The surface covered by this minibinder lay along the helices of an ATP-cone domain-containing protein from Clostridium, spreading onto the neighbouring loops and a strand. It mixed aliphatic side chains and a tyrosine with acidic and basic groups.

The target sequence, possibly one domain of the protein: MKFIKKNGNVVSFEPSKIKTSVENAGSDVDIQLNSKELELIVSDVESILISLSREITTGYEVRSIVVEALIKYGYKSIAKSYMLNIL

The 93-residue starting design: NLSFDQLEALIRAAIPDPEVANELLELFRKIFEDLGGEGLLGLTVQEAEQIIQEVVAEAKREGMDDKQLAARIYRRLFTAMTEKLKEALRANQ

Predicted structure:
Amino acid sequence: MKFIKKNGNVVSFEPSKIKTSVENAGSDVDIQLNSKELELIVSDVESILISLSREITTGYEVRSIVVEALIKYGYKSIAKSYMLNIL
Amino acid sequence: NLSFDQLEALIRAAIPDPEVANELLELFRKIFEDLGGEGLLGLTVQEAEQIIQEVVAEAKREGMDDKQLAARIYRRLFTAMTEKLKEALRANQ
């Protein structure tokens, strides 16, 4: 699966970048998610992307799915940090 | 084209907690700036309103709080934007 960056370039989707971005957003609010918590977030995001049957997506769409997953599992401060970091 | 002012009216009507609505609108304001003020890539106010009404109905059925509602609205609008972008890319190939 590929996604379109805001500059118009198309790149391959790398699930590990979601994990790193979530870890960084957590660190910004002094929360260290363990690997099980991170895996739950990434797995939920991947499931949603698969259900959409996307050949291609946008960074805006992927990041919005991450935010919704974080809110779903109760990580509201991380979700707010994540939204601010991607701006 | 959907303007930020039109989106603001729709979001404030949909999300009762003004603090939650303001957080979502701050995010959209920055995204509109990134996109050069052209909005969500051809999404009309009618399309945005329909999407938001569908999400509000989902939120009521699922018992979502206002933050969950805002997150779902955020995702669904960008899913619609992504579909429009994919169509534009096909037309240019």

All structures and binding outcomes described here were predicted by computer, and none was measured. Each design was made from the best one so far, the incumbent, and compared with it. The starting design, which met the target mainly through its second and fourth helices, was the first incumbent.

L85D made a far poorer predicted binder. The leucine, late in binder helix 4, had rested against target I4, and the aspartate variant could not be placed with confidence. A carboxylate is costly to strip of water, which probably made it a bad neighbour for isoleucine.

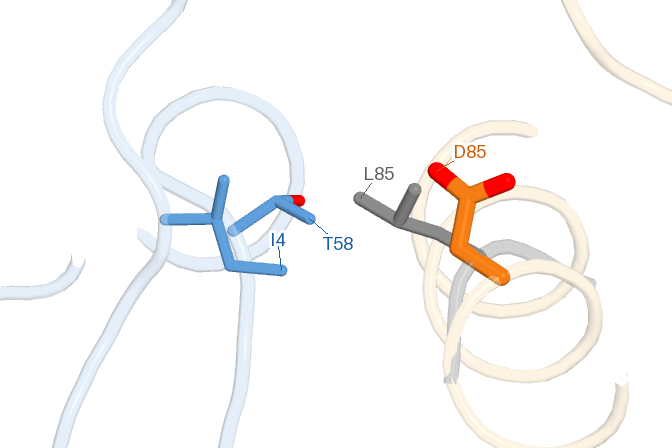
L85D, overlaid on the earlier pose, is shown near target I4 and T58, with the old side chain gray, the new one orange and target residues blue. These views use one predicted model apiece and draw its polar contacts as dashes; only those that persist from model to model count as bonds in the text.

With R72G, computed binding fell steeply. The helix 4 arginine had lain against target E68 and formed a salt bridge with it, and no reliable complex emerged without it. Glycine can supply neither contact and may also have loosened the helix.

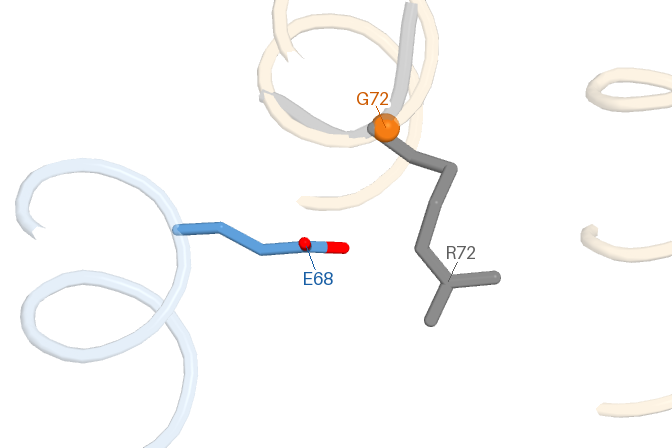
R72G is overlaid on the earlier pose beside target E68.

L27V left predicted binding about the same. From helix 2, leucine had reached target M83 and L87. The shorter valine kept only M83, which binder Y74 now touched as well, so the reach to L87 appeared dispensable. The incumbent stayed.

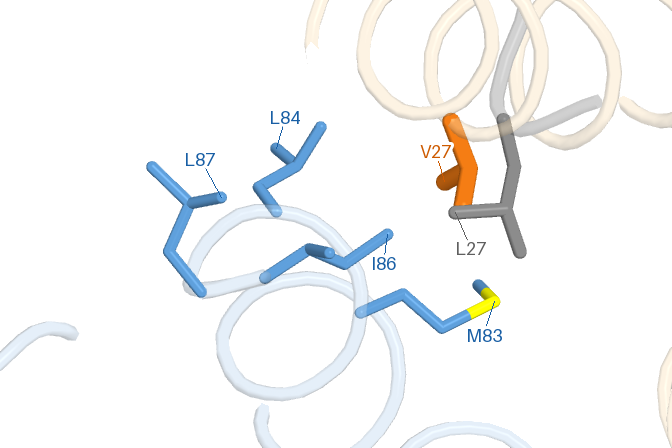
L27V is shown with target M83, L84, I86 and L87.

The T79Y design underperformed in silico. Threonine, midway along helix 4, had hydrogen-bonded to target E61, whereas the variant's placement was uncertain. Tyrosine also carries a hydroxyl, but at the end of a long, rigid ring, probably too far out to make the same bond.

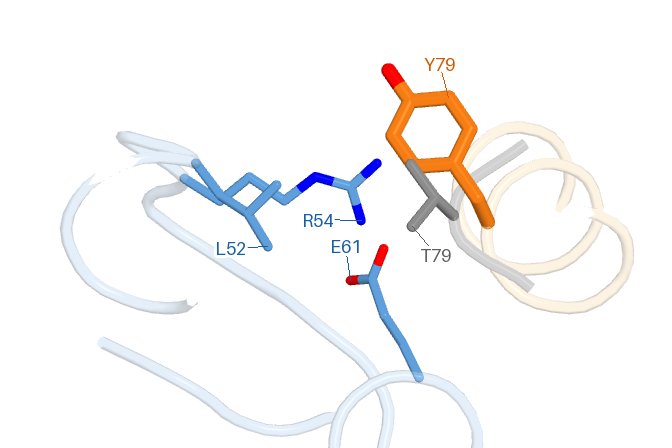
T79Y is shown with target L52, R54 and E61.

T82I was much less likely to bind, by the model. This helix 4 threonine had nestled among target T57, T58 and E61 and hydrogen-bonded to T58. Isoleucine keeps the branched shape but trades the hydroxyl for extra hydrocarbon, a plausible reason why no dependable binding mode was found.

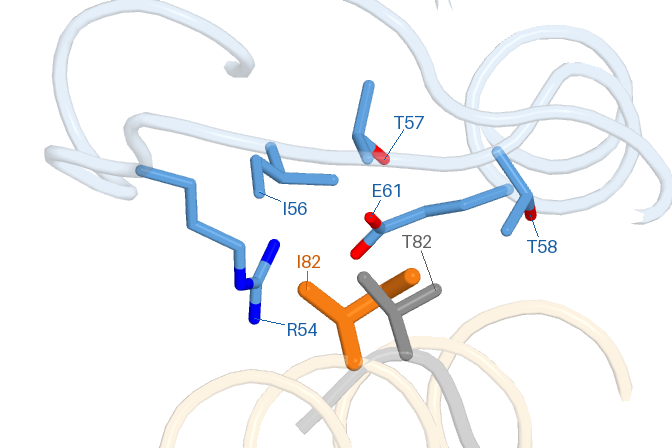
T82I appears among target R54, T57, T58 and E61.

E83Q made no appreciable difference to computed binding and was not kept. The helix 4 glutamate had formed a salt bridge with target R54, which glutamine only grazed. Binder K86 also ceased to sit close to that arginine, so a lost attraction may have been offset by a lost repulsion.

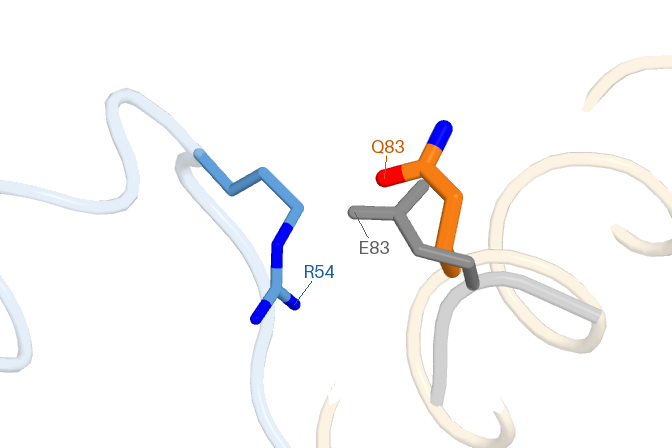
E83Q is shown beside target R54.

F78K was expected to hurt badly. The phenylalanine on helix 4 had leaned on target Y60, as did binder I31 and M81, and the lysine variant had no trustworthy docked structure. A charge was presumably unwelcome in this largely nonpolar cluster.

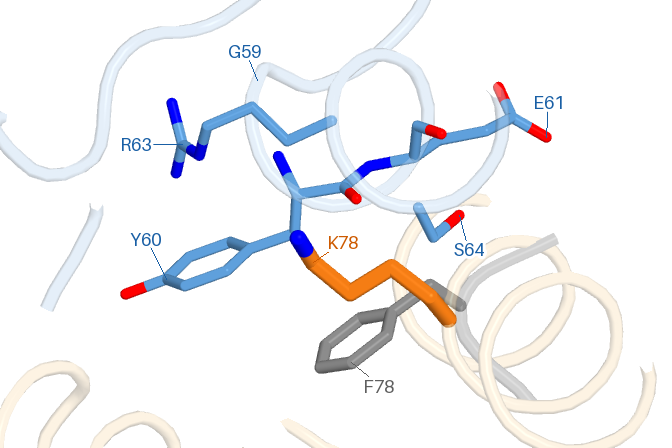
F78K is overlaid on the earlier pose near target Y60, E61, R63 and S64.

D34G also sent computed binding sharply down. From helix 2, the aspartate had made a salt bridge to target K6 and a hydrogen bond to target Y60. The variant's position was unresolved, but glycine could make neither interaction, and its flexibility may have added to the cost.

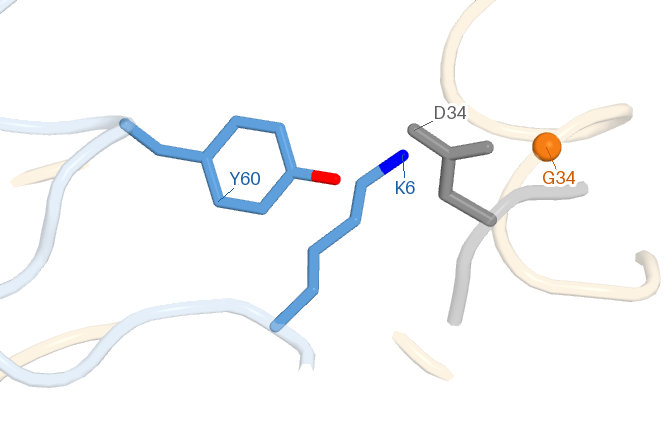
D34G is shown with target K6 and Y60.

Y74L performed on a par with the incumbent in silico and was set aside. Tyrosine on helix 4 had covered target S64 and V67, while leucine touched only S64. Binder F78 gained contact with S64, and binder M81 lost target Y60. The aromatic ring seemed inessential here.

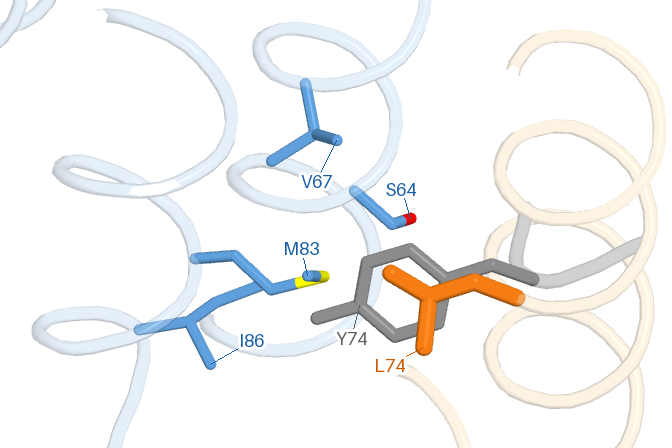
Y74L appears with target S64, V67, M83 and I86.

L35V was neither more nor less likely to bind, by the model, so leucine remained. Both side chains merely brushed target Y60 from helix 2, which suggested little to gain or lose by shortening this one.

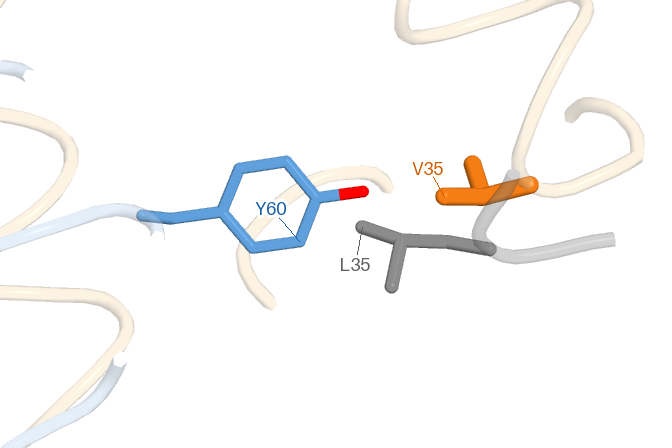
L35V is shown beside target Y60.

R72N gave a poorer predicted binder, with no well-defined complex. Asparagine is polar, but it is neutral and too short to reproduce arginine's pairing with target E68. Together with the glycine result, this pointed to a need for length, positive charge or both.

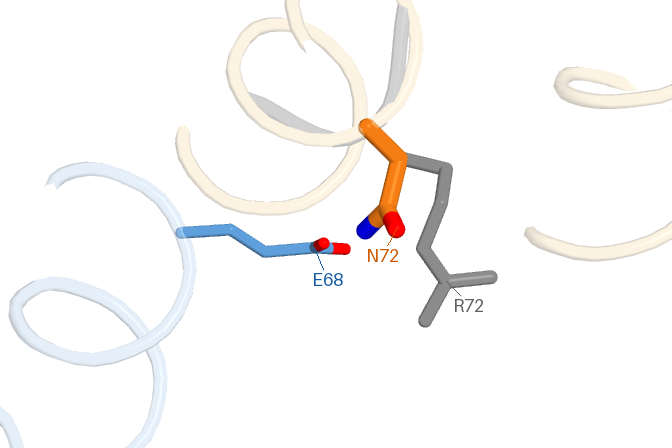
R72N is overlaid on the earlier pose next to target E68.

Computed binding held steady with K86R, which was not carried forward. The lysine, late in helix 4, had touched target I56 while sitting near the positive charge of target R54. Arginine lay against R54 itself, leaving two like charges close together as before.

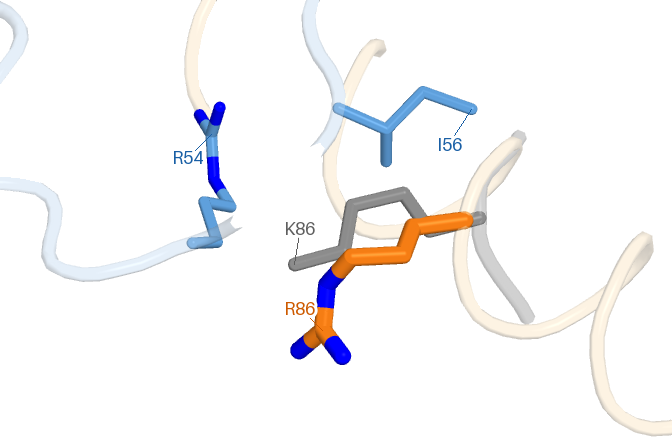
K86R is shown with target R54 and I56.

E23W was expected neither to help nor to hurt, and the incumbent stood. On helix 2, glutamate's salt bridge to target K80 gave way to tryptophan lying against the same lysine. One contact may have replaced the other, or the position may have contributed little.

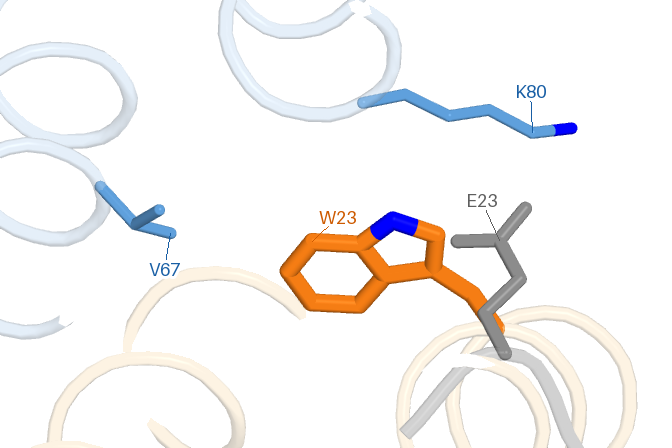
E23W appears with target V67 and K80.

The T79I design underperformed by a wide margin in silico and could not be docked reliably. Isoleucine has no group that could replace threonine's hydrogen bond to target E61. As with tyrosine, the likely fault was a bulkier side chain where a short polar one had fitted.

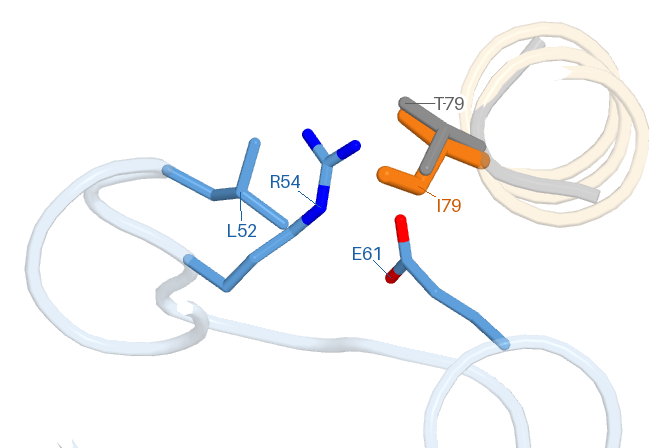
T79I is overlaid on the earlier pose near target L52, R54 and E61.

K67D produced a better predicted binder and became the incumbent. Near the start of helix 4, the binder's lysine had lain against another lysine, target K76. Aspartate preserved the contact and added a salt bridge, so complementary charge was the likely benefit. Binder E23 also paired with K76, and binder T82 came against target R54.

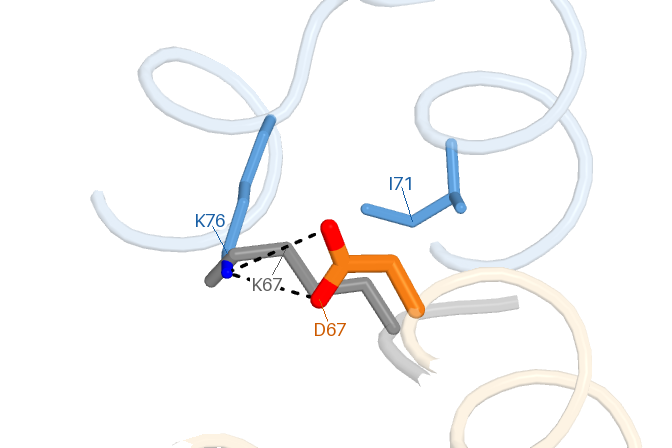
K67D is shown with target I71 and K76.

Adding A71I lowered computed binding. The helix 4 alanine had fitted against target E68 and I71, and isoleucine extended to target V67 and M83 too. Binder R75 gained packing against E68, but binder E23, K30 and M81 lost their respective contacts with target K76, L87 and T58. Extra bulk may have shifted the binder, enriching one spot at the expense of others.

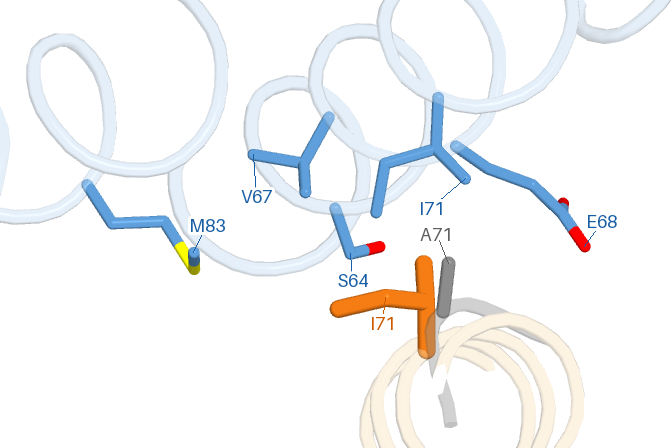
Binder edit A71I appears among target S64, V67, E68, I71 and M83.

F78M outperformed the incumbent in silico and was kept alongside K67D. Methionine retained phenylalanine's contact with target Y60 and added S64, perhaps because a flexible nonpolar chain followed the surface better without bringing lysine's charge. Elsewhere, binder D34 and R75 gained packing against target K6 and E68, and binder D65 replaced E23 as a partner of target K76. Binder M81 and T82 drew away from target T58 and R54, respectively.

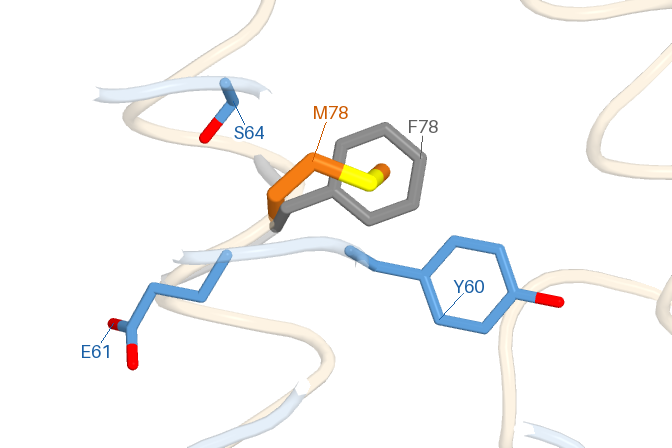
F78M is shown with target Y60, E61 and S64.

With K86E, computed binding went up, and the edit joined the other two. Lysine had touched target I56 and held its charge near target R54, whereas glutamate rested against R54. It formed no salt bridge, and binder E83's bridge to that arginine became simple packing. The gain therefore probably came from relief of repulsion, which K86R had not offered.

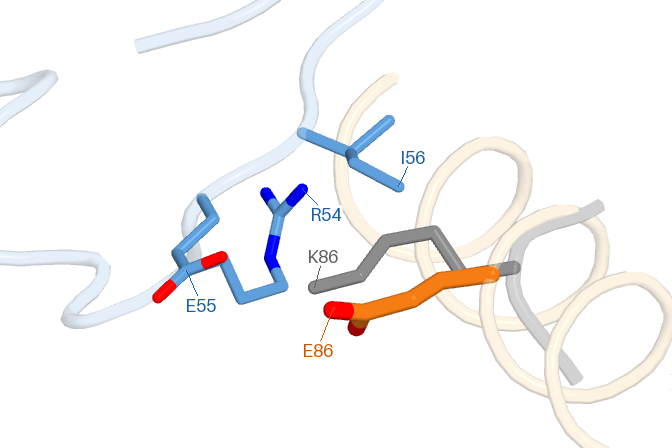
K86E appears with target R54, E55 and I56.

T82L made the binder less likely to bind, by the model, and was dropped. Leucine still touched target T57 and T58 and reached R54, but lacked threonine's hydrogen bond to T58 and its contact with E61. Binder E83 and E86 both lost target R54, and binder A71 lost target I71. Like isoleucine earlier, leucine suggested that this niche suited a small hydroxyl-bearing residue.

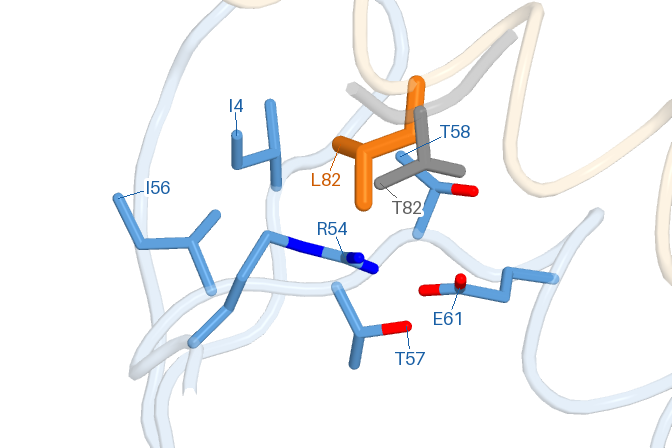
T82L is shown among target R54, T57, T58 and E61.

The best design overall was K67D/F78M/K86E, a far better predicted binder than the start, with a confidently modelled interface.

Its sequence: NLSFDQLEALIRAAIPDPEVANELLELFRKIFEDLGGEGLLGLTVQEAEQIIQEVVAEAKREGMDDDQLAARIYRRLMTAMTEKLEEALRANQ

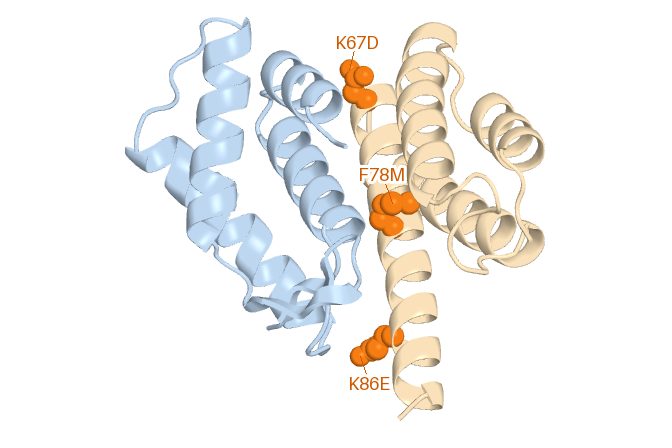
The whole final complex is shown with the target pale blue, the binder pale orange and the side chains of K67D/F78M/K86E as orange spheres.

The predictions favored an interface carried by binder helix 4, with support from helix 2. Its polar anchors were binder R72 against target E68, the small hydrogen-bonding T79 and T82 against target E61 and T58, and binder D34 between target K6 and Y60. Binder position 78 called for a nonpolar side chain against Y60, with methionine ahead of phenylalanine. Position 85 preferred leucine to aspartate, although its contact with target I4 was not evident in the final model. Toward the two ends of helix 4, acidic residues at 67 and 86 suited target K76 and R54.

Binder positions 23, 27, 35, 74 and 83 each tolerated the one substitution tried. What the predictions disfavored was shortening R72 or D34, placing lysine at 78 or aspartate at 85, and putting larger hydrophobic side chains at 71, 79 or 82, even when they touched more of the target locally.